Mutating a minibinder against a FlgD Ig-like domain

The target was a FlgD Ig-like domain-containing protein from Chloroflexota, possibly a single domain of it, and the starting design was a 79-residue minibinder with three helices. All structures and binding outcomes here were computed, and none was measured.

Target sequence: MRKPPLYFGQGPPAKISINPSEGGVGTTFYVNATGFVANTPIKVEIYSPHNALVMFRTYTTDSRGSIGYANVSWSSAGQNHGNYLLRIYGTYRQDKKEKEDFLELQFRIK

Starting binder: MSEEERERRIRERYEHMRKNPEAYRRLLEDLMREQARAEGEELSEERMERGLELNRRHVRRPYRRLRRERGEPPEEEEQ

This is the structural model for those sequences.
Amino acid sequence: MRKPPLYFGQGPPAKISINPSEGGVGTTFYVNATGFVANTPIKVEIYSPHNALVMFRTYTTDSRGSIGYANVSWSSAGQNHGNYLLRIYGTYRQDKKEKEDFLELQFRIK
Amino acid sequence: MSEEERERRIRERYEHMRKNPEAYRRLLEDLMREQARAEGEELSEERMERGLELNRRHVRRPYRRLRRERGEPPEEEEQ
């Protein structure tokens, strides 16, 4: 079990992002996650506008609690237009406790 | 997104996993292989099994929380 580093206050909150947040069919989207517990598994999922799972993979966060080093990308070739959902499940600190839960955000394929 | 839509998605994801477990497993495996190939990585059987186990927990846990919050009876003893 890892102890949190000693620092004033709490560490940065867990955050996820996707870039771009909007693009045409065929756009490659890049996923980033930060603020998770270091060296732990996370799950990345993308859901279609009709709630169908269209991307699924697990990753291990680096020593900084991020997946940017793995350079997660997803091609939208063959997808329909609409609002998609990125969901990332993992372990992160909230209210001075580690919790296993998910964060999600919406992005668009136009 | 509305709270009603969030709850609907949680229930639908659980239902999808529960009603068609073999088809659901095959879907996850296919997606993991596709993404690993696109990223130029080899996907071991061990890593695939860990992903499947993690997914069962991630789908079931929000569903159980939602049922408790709504005062619904506990789910049956199933995976």

The binder lay across the target's strands. Helix 1 sat by target Y47, N51 and R87, helix 2 ran along target L53 to Y59, and helix 3 reached target K43, Y89 and E100 to F102. Each candidate was made from, and compared with, the best design so far, called the template.

The first candidate carried E34R in helix 2, where the glutamate had no steady target contact. Put simply, the mutation was predicted to make the binder stick far less tightly. No reliable pose emerged, and the contacts did not explain why.

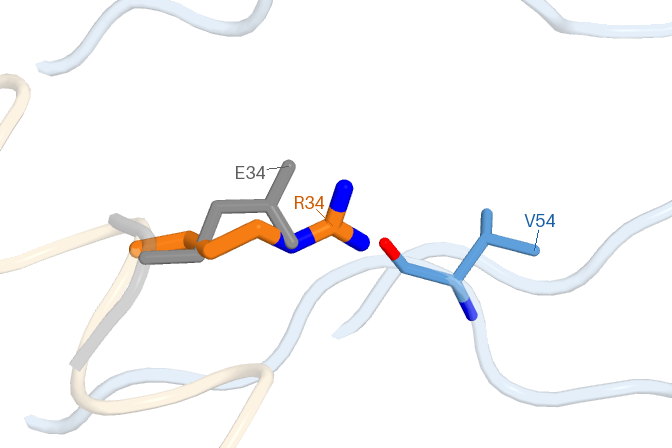
E34R overlaid on the template's pose near target V54, with the old side chain gray, the new one orange and target residues blue. Dashes in these pictures mark polar contacts in a single prediction; the discussion ignores those that don't recur across predictions.

The next candidate combined E22R in helix 2 with R65Y in helix 3. E22 had no steady contact, while R65 formed a salt bridge with target D101. All told, the variant was predicted to bind more strongly, and it became the template. Neither new side chain held a steady contact. Elsewhere, binder R9 gained hydrogen bonds to target P49 and N51, binder N55 switched its hydrogen bond from target K43 to E45, and binder R61 lost its salt bridge to target E100. The benefit may have been indirect, and neither mutation could be credited alone.

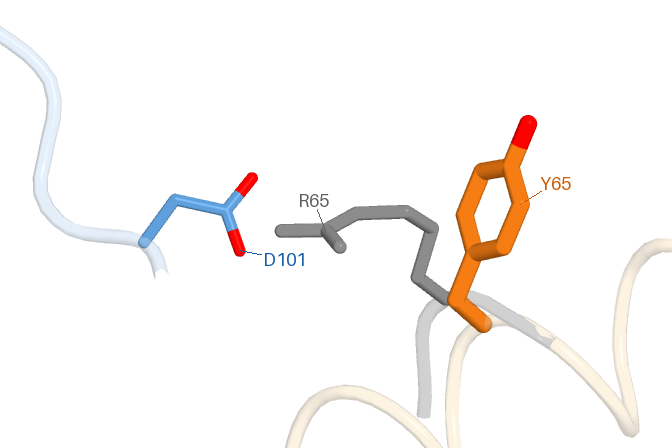
R65Y beside target D101.

G51P changed a helix 3 glycine that only grazed target F56 and T58. The variant's predicted affinity decreased sharply, and it found no dependable pose. Proline lacks the backbone hydrogen that a helix needs for bonding, so it probably distorted the helix or crowded this close approach.

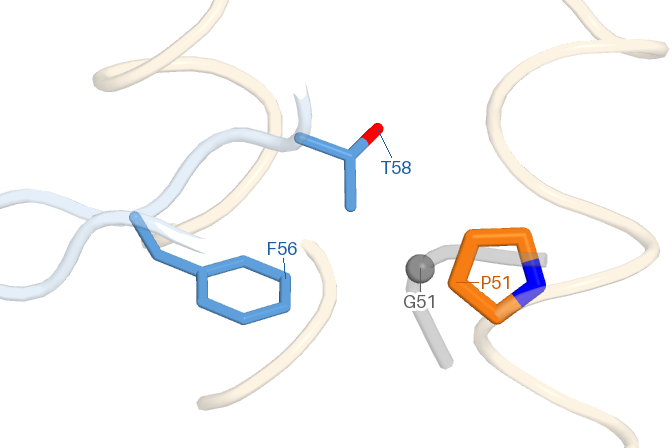
G51P overlaid on the template's pose, with target F56 and T58.

Another candidate paired G51P, at that same lightly touching glycine, with R22E, which reverted a residue without steady contacts. Computationally, it bound very unfavorably compared with the template. Again the pose was uncertain. Since G51P had done as much alone, the proline was the likely cause.

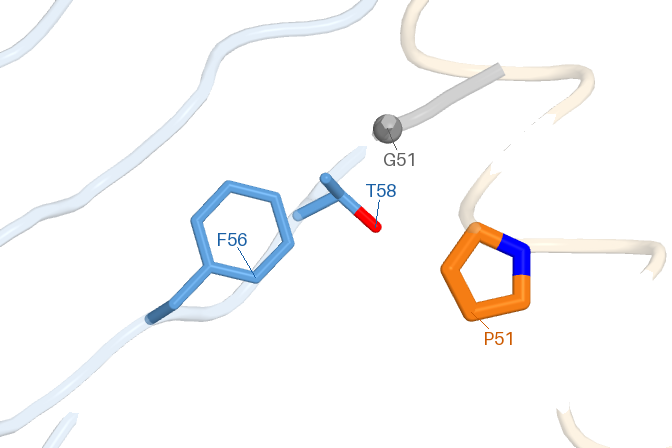
G51P with target F56 and T58.

R13N replaced a helix 1 arginine that rested against target Y47, hydrogen-bonded to N51 and lay close to the positively charged R87. When it was introduced, the modelled complex was tighter, and this became the template. N13 hydrogen-bonded to target R87 and Y89. Binder R6 gained a salt bridge to target D101 and binder M1 reached F102, while binder R9 let go of P49 and N51. A short, neutral side chain probably relieved repulsion from R87 and let the helix settle differently.

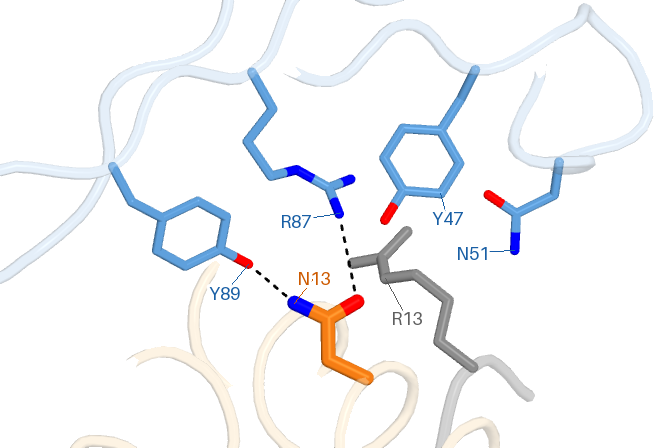
R13N among target Y47, N51, R87 and Y89.

L31N altered a helix 2 leucine that lay against target L53, V54, M55 and F56. Put simply, the binder was expected to stick much less tightly. N31 touched F56 and hydrogen-bonded to its backbone but gave up the other three residues. Binder Q35 lost its hold on target M55 and S73, and binder E39 lost its salt bridge to R57. The new hydrogen bonds, here and elsewhere, apparently could not repay the loss of hydrophobic packing.

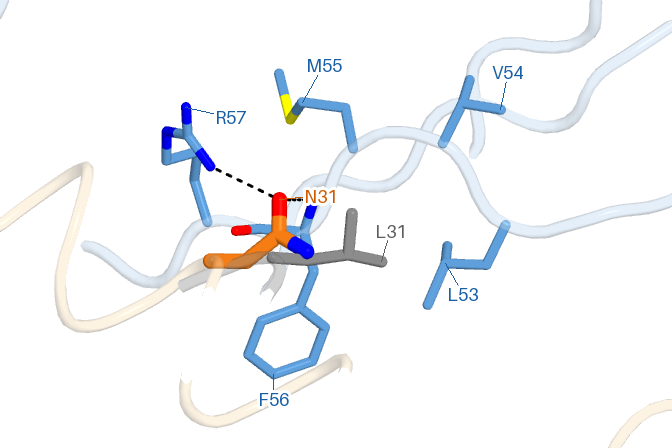
L31N beside target L53 through R57.

A38E changed a helix 2 alanine with no steady contact. All told, the variant bound far more weakly in the prediction and had no trustworthy pose. Target R57 was nearby, but an opposite charge does not guarantee a salt bridge. Crowding beside the binder's own E39 and E41 was one possible explanation.

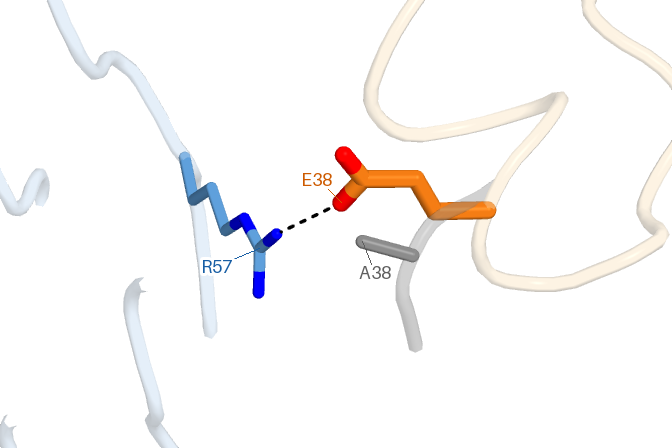
A38E near target R57.

N13R and E34R then came together, the first replacing the asparagine bonded to target R87 and Y89, the second a glutamate without steady contacts. Predicted affinity fell steeply, and the binder could not be placed with confidence. Both mutations were suspect, since E34R had been damaging alone and N13R undid an earlier gain.

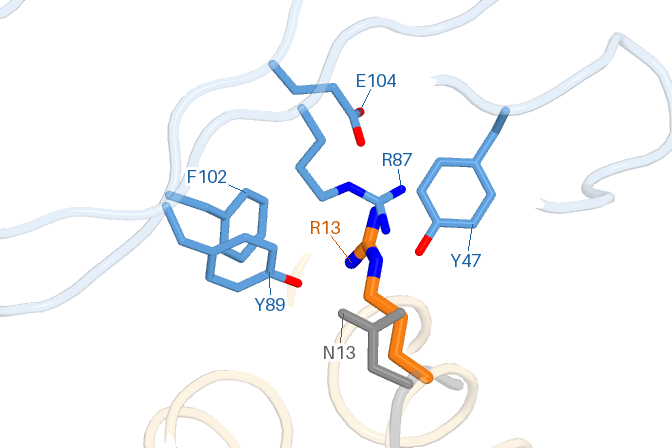
N13R overlaid on the template's pose, with target Y47, R87, Y89, F102 and E104.

The next candidate joined L31E with E41I. L31 covered target L53 to F56, and E41, in a loop, formed a salt bridge with target R57. Computationally, this binder compared very poorly with the template, with no settled pose. It put a charge against a hydrophobic patch and removed a salt bridge partner, and the two effects could not be separated.

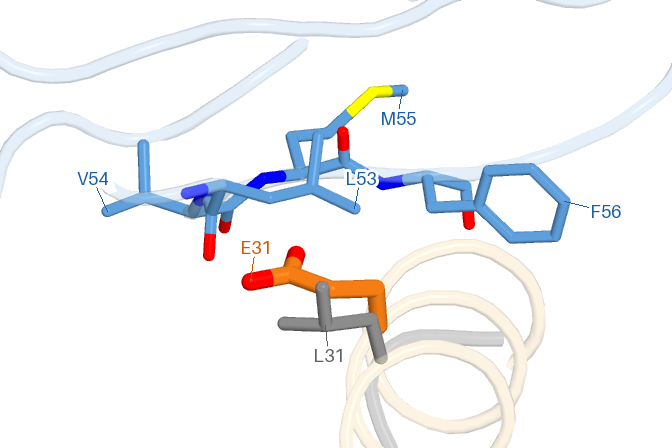
L31E overlaid on the template's pose, with target L53 through F56.

L31Y exchanged the same leucine, on the same four target residues, for an aromatic side chain. When it was introduced, the predicted complex was much weaker and its arrangement uncertain. Tyrosine is largely hydrophobic, so the result suggested that size and shape mattered here too.

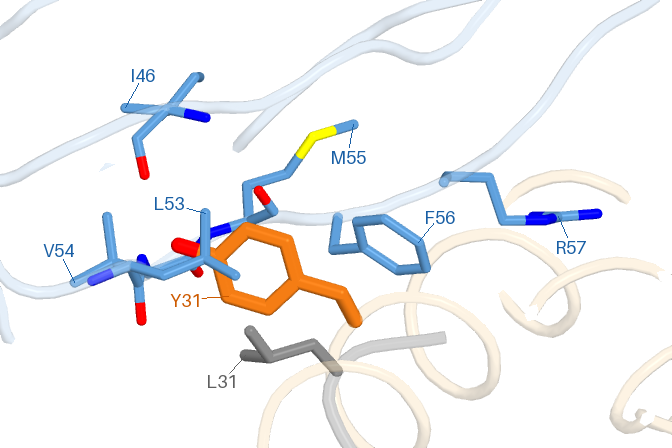
L31Y overlaid on the template's pose, with target I46 and L53 through R57.

R6P replaced a helix 1 arginine that formed a salt bridge with target D101 and leaned on F102, though it lay near the like charge of K99. Put simply, the mutation made the binder stick far less tightly in the model. P6 made no steady contact, and further contacts vanished between binder M1 and target F102, R9 and E104, and N13 and R87. Proline probably both removed a useful side chain and disturbed the helix.

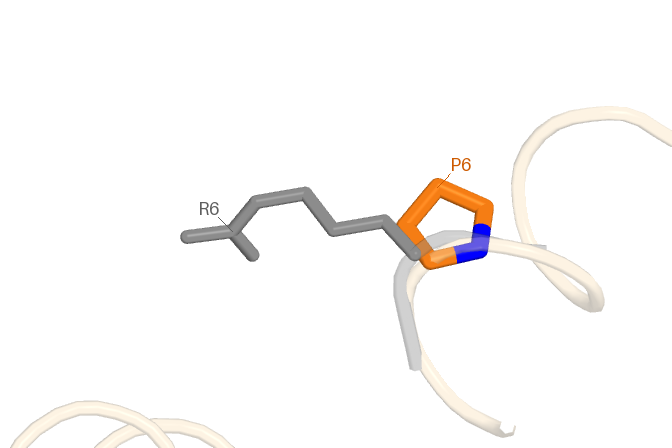
R6P with the old binder overlaid on the new pose, and no target residue close enough to draw.

L27K changed a helix 2 leucine that touched target L53. All told, the variant was predicted to bind much more weakly, and no convincing pose remained. A charged side chain was probably unwelcome at the edge of the hydrophobic patch.

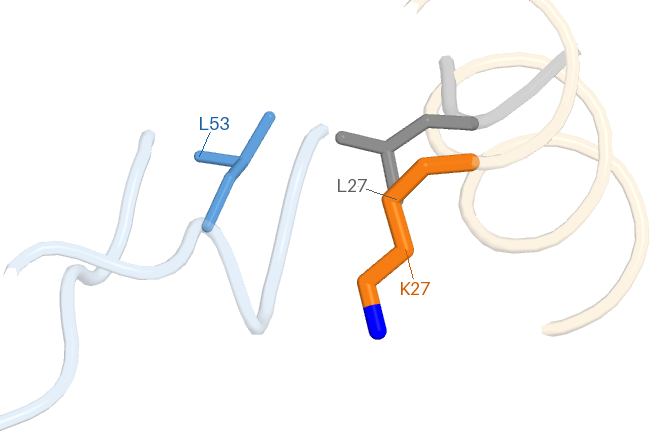
L27K beside target L53.

R9I replaced a helix 1 arginine that lay against target E104 and formed a salt bridge with it, while also sitting near R87. Computed affinity decreased greatly, leaving the pose undefined. The salt bridge seemed to be worth more than any relief from repulsion, and the short, branched isoleucine may also have suited the helix less well.

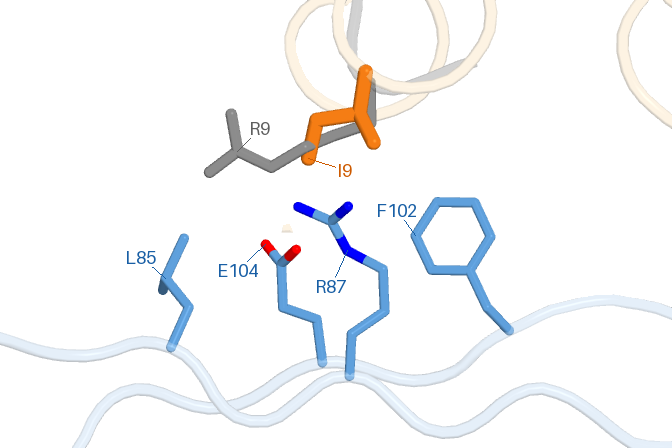
R9I overlaid on the template's pose, with target L85, R87, F102 and E104.

L31R put a long, positive side chain in place of the leucine on target L53 to F56. Computationally, it bound far less favorably than the template and gave no reliable pose. Together with the asparagine, glutamate and tyrosine variants, it suggested that this spot required a nonpolar side chain of about leucine's size.

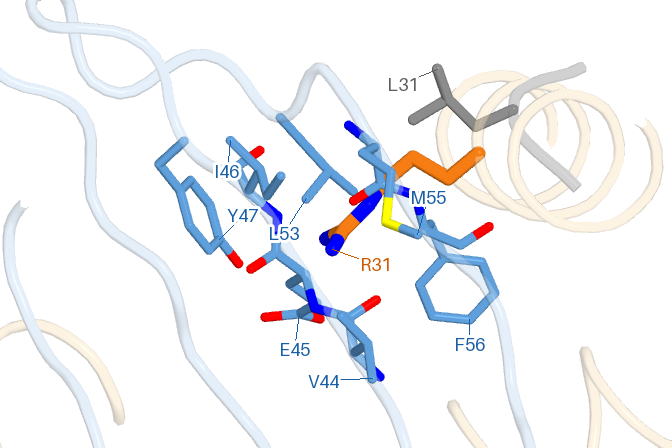
L31R overlaid on the template's pose, with target V44 through Y47, L53, M55 and F56.

L27I and H58F were made together. L27 touched target L53, while H58, in helix 3, lay against target K43, Y89 and E100 and hydrogen-bonded to E100. With both introduced, the predicted complex was tighter, and it became the template. F58 lost that hydrogen bond but kept all three neighbors and added P41, I42 and G90. I27 had no steady contact, and binder N13 lost its bond to target R87. Broader packing by phenylalanine was a plausible reason, although neither mutation was tested alone. Contact with L53 from position 27 appeared dispensable, which pointed to lysine's charge as the earlier problem.

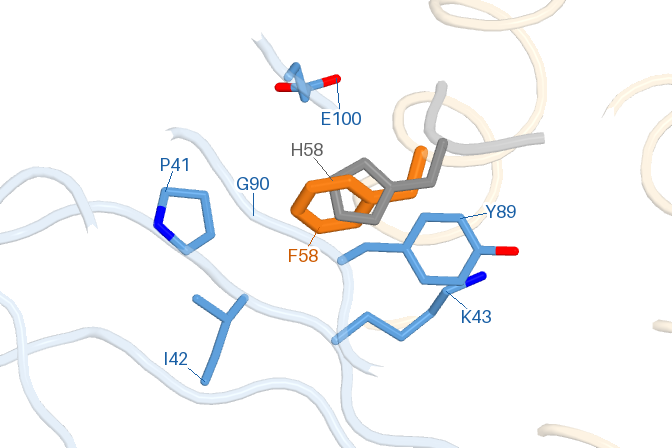
H58F among target P41, I42, K43, Y89, G90 and E100.

L28S was paired with E41R. L28, in helix 2, rested on target F56, and E41 formed a salt bridge with target R57. Put simply, the pair was predicted to make the binder stick much less tightly. S28 still touched F56, but R41 now brought a like charge close to R57, and binder E39 lost its hydrogen bond to target Y59. Repulsion and a smaller hydrophobic surface could both have contributed.

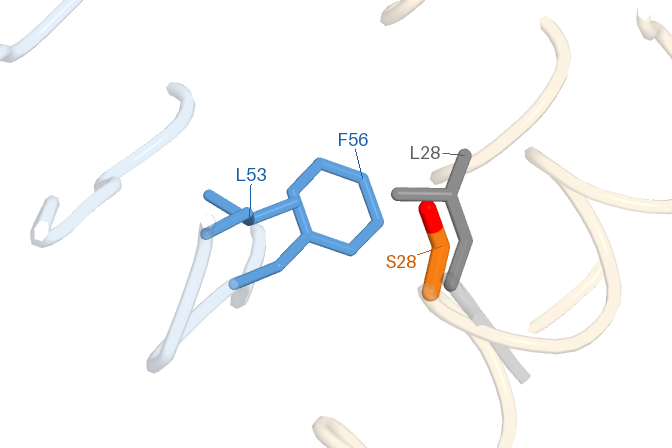
L28S beside target L53 and F56.

The best design overall was the L27I and H58F candidate, which also carried E22R, R65Y and R13N. It was predicted to bind far better than the start, with a confidently modelled interface.

Final binder: MSEEERERRIRENYEHMRKNPRAYRRILEDLMREQARAEGEELSEERMERGLELNRRFVRRPYRYLRRERGEPPEEEEQ

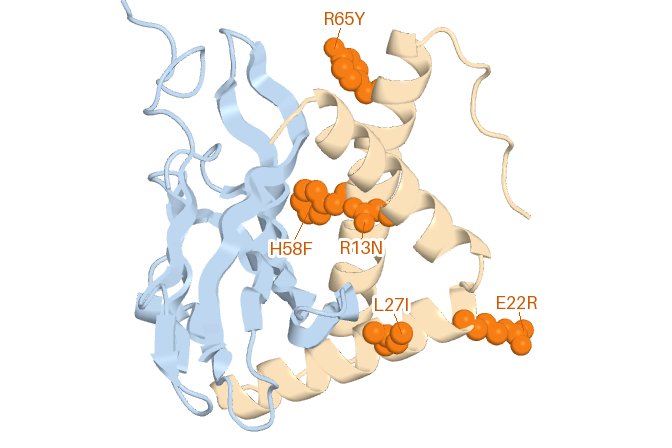
The final complex, with the target pale blue, the binder pale orange and side chains that differ from the start as orange spheres.

Against this target, the predictions favored a hydrophobic center with matched polar contacts around it. Binder L31 covered target L53 to F56, with L28 and M32 joining it on F56, and F58 spread an aromatic ring between target P41, K43 and Y89. Binder Q35 bonded to the backbone of target S73, and the acidic E39 and E41 met target R57. Arginines at binder positions 6 and 9 paired with target D101 and E104, and those at 57 and 61 with E100. Position 13 did better with a small, neutral hydrogen-bonding residue beside target R87 and Y89.

The predictions disfavored proline at helical positions 6 and 51, polar or bulky replacements at 31, lysine at 27 and, less certainly, losing the acid at 41. They also favored keeping E34 and A38, although neither held a steady contact with the target.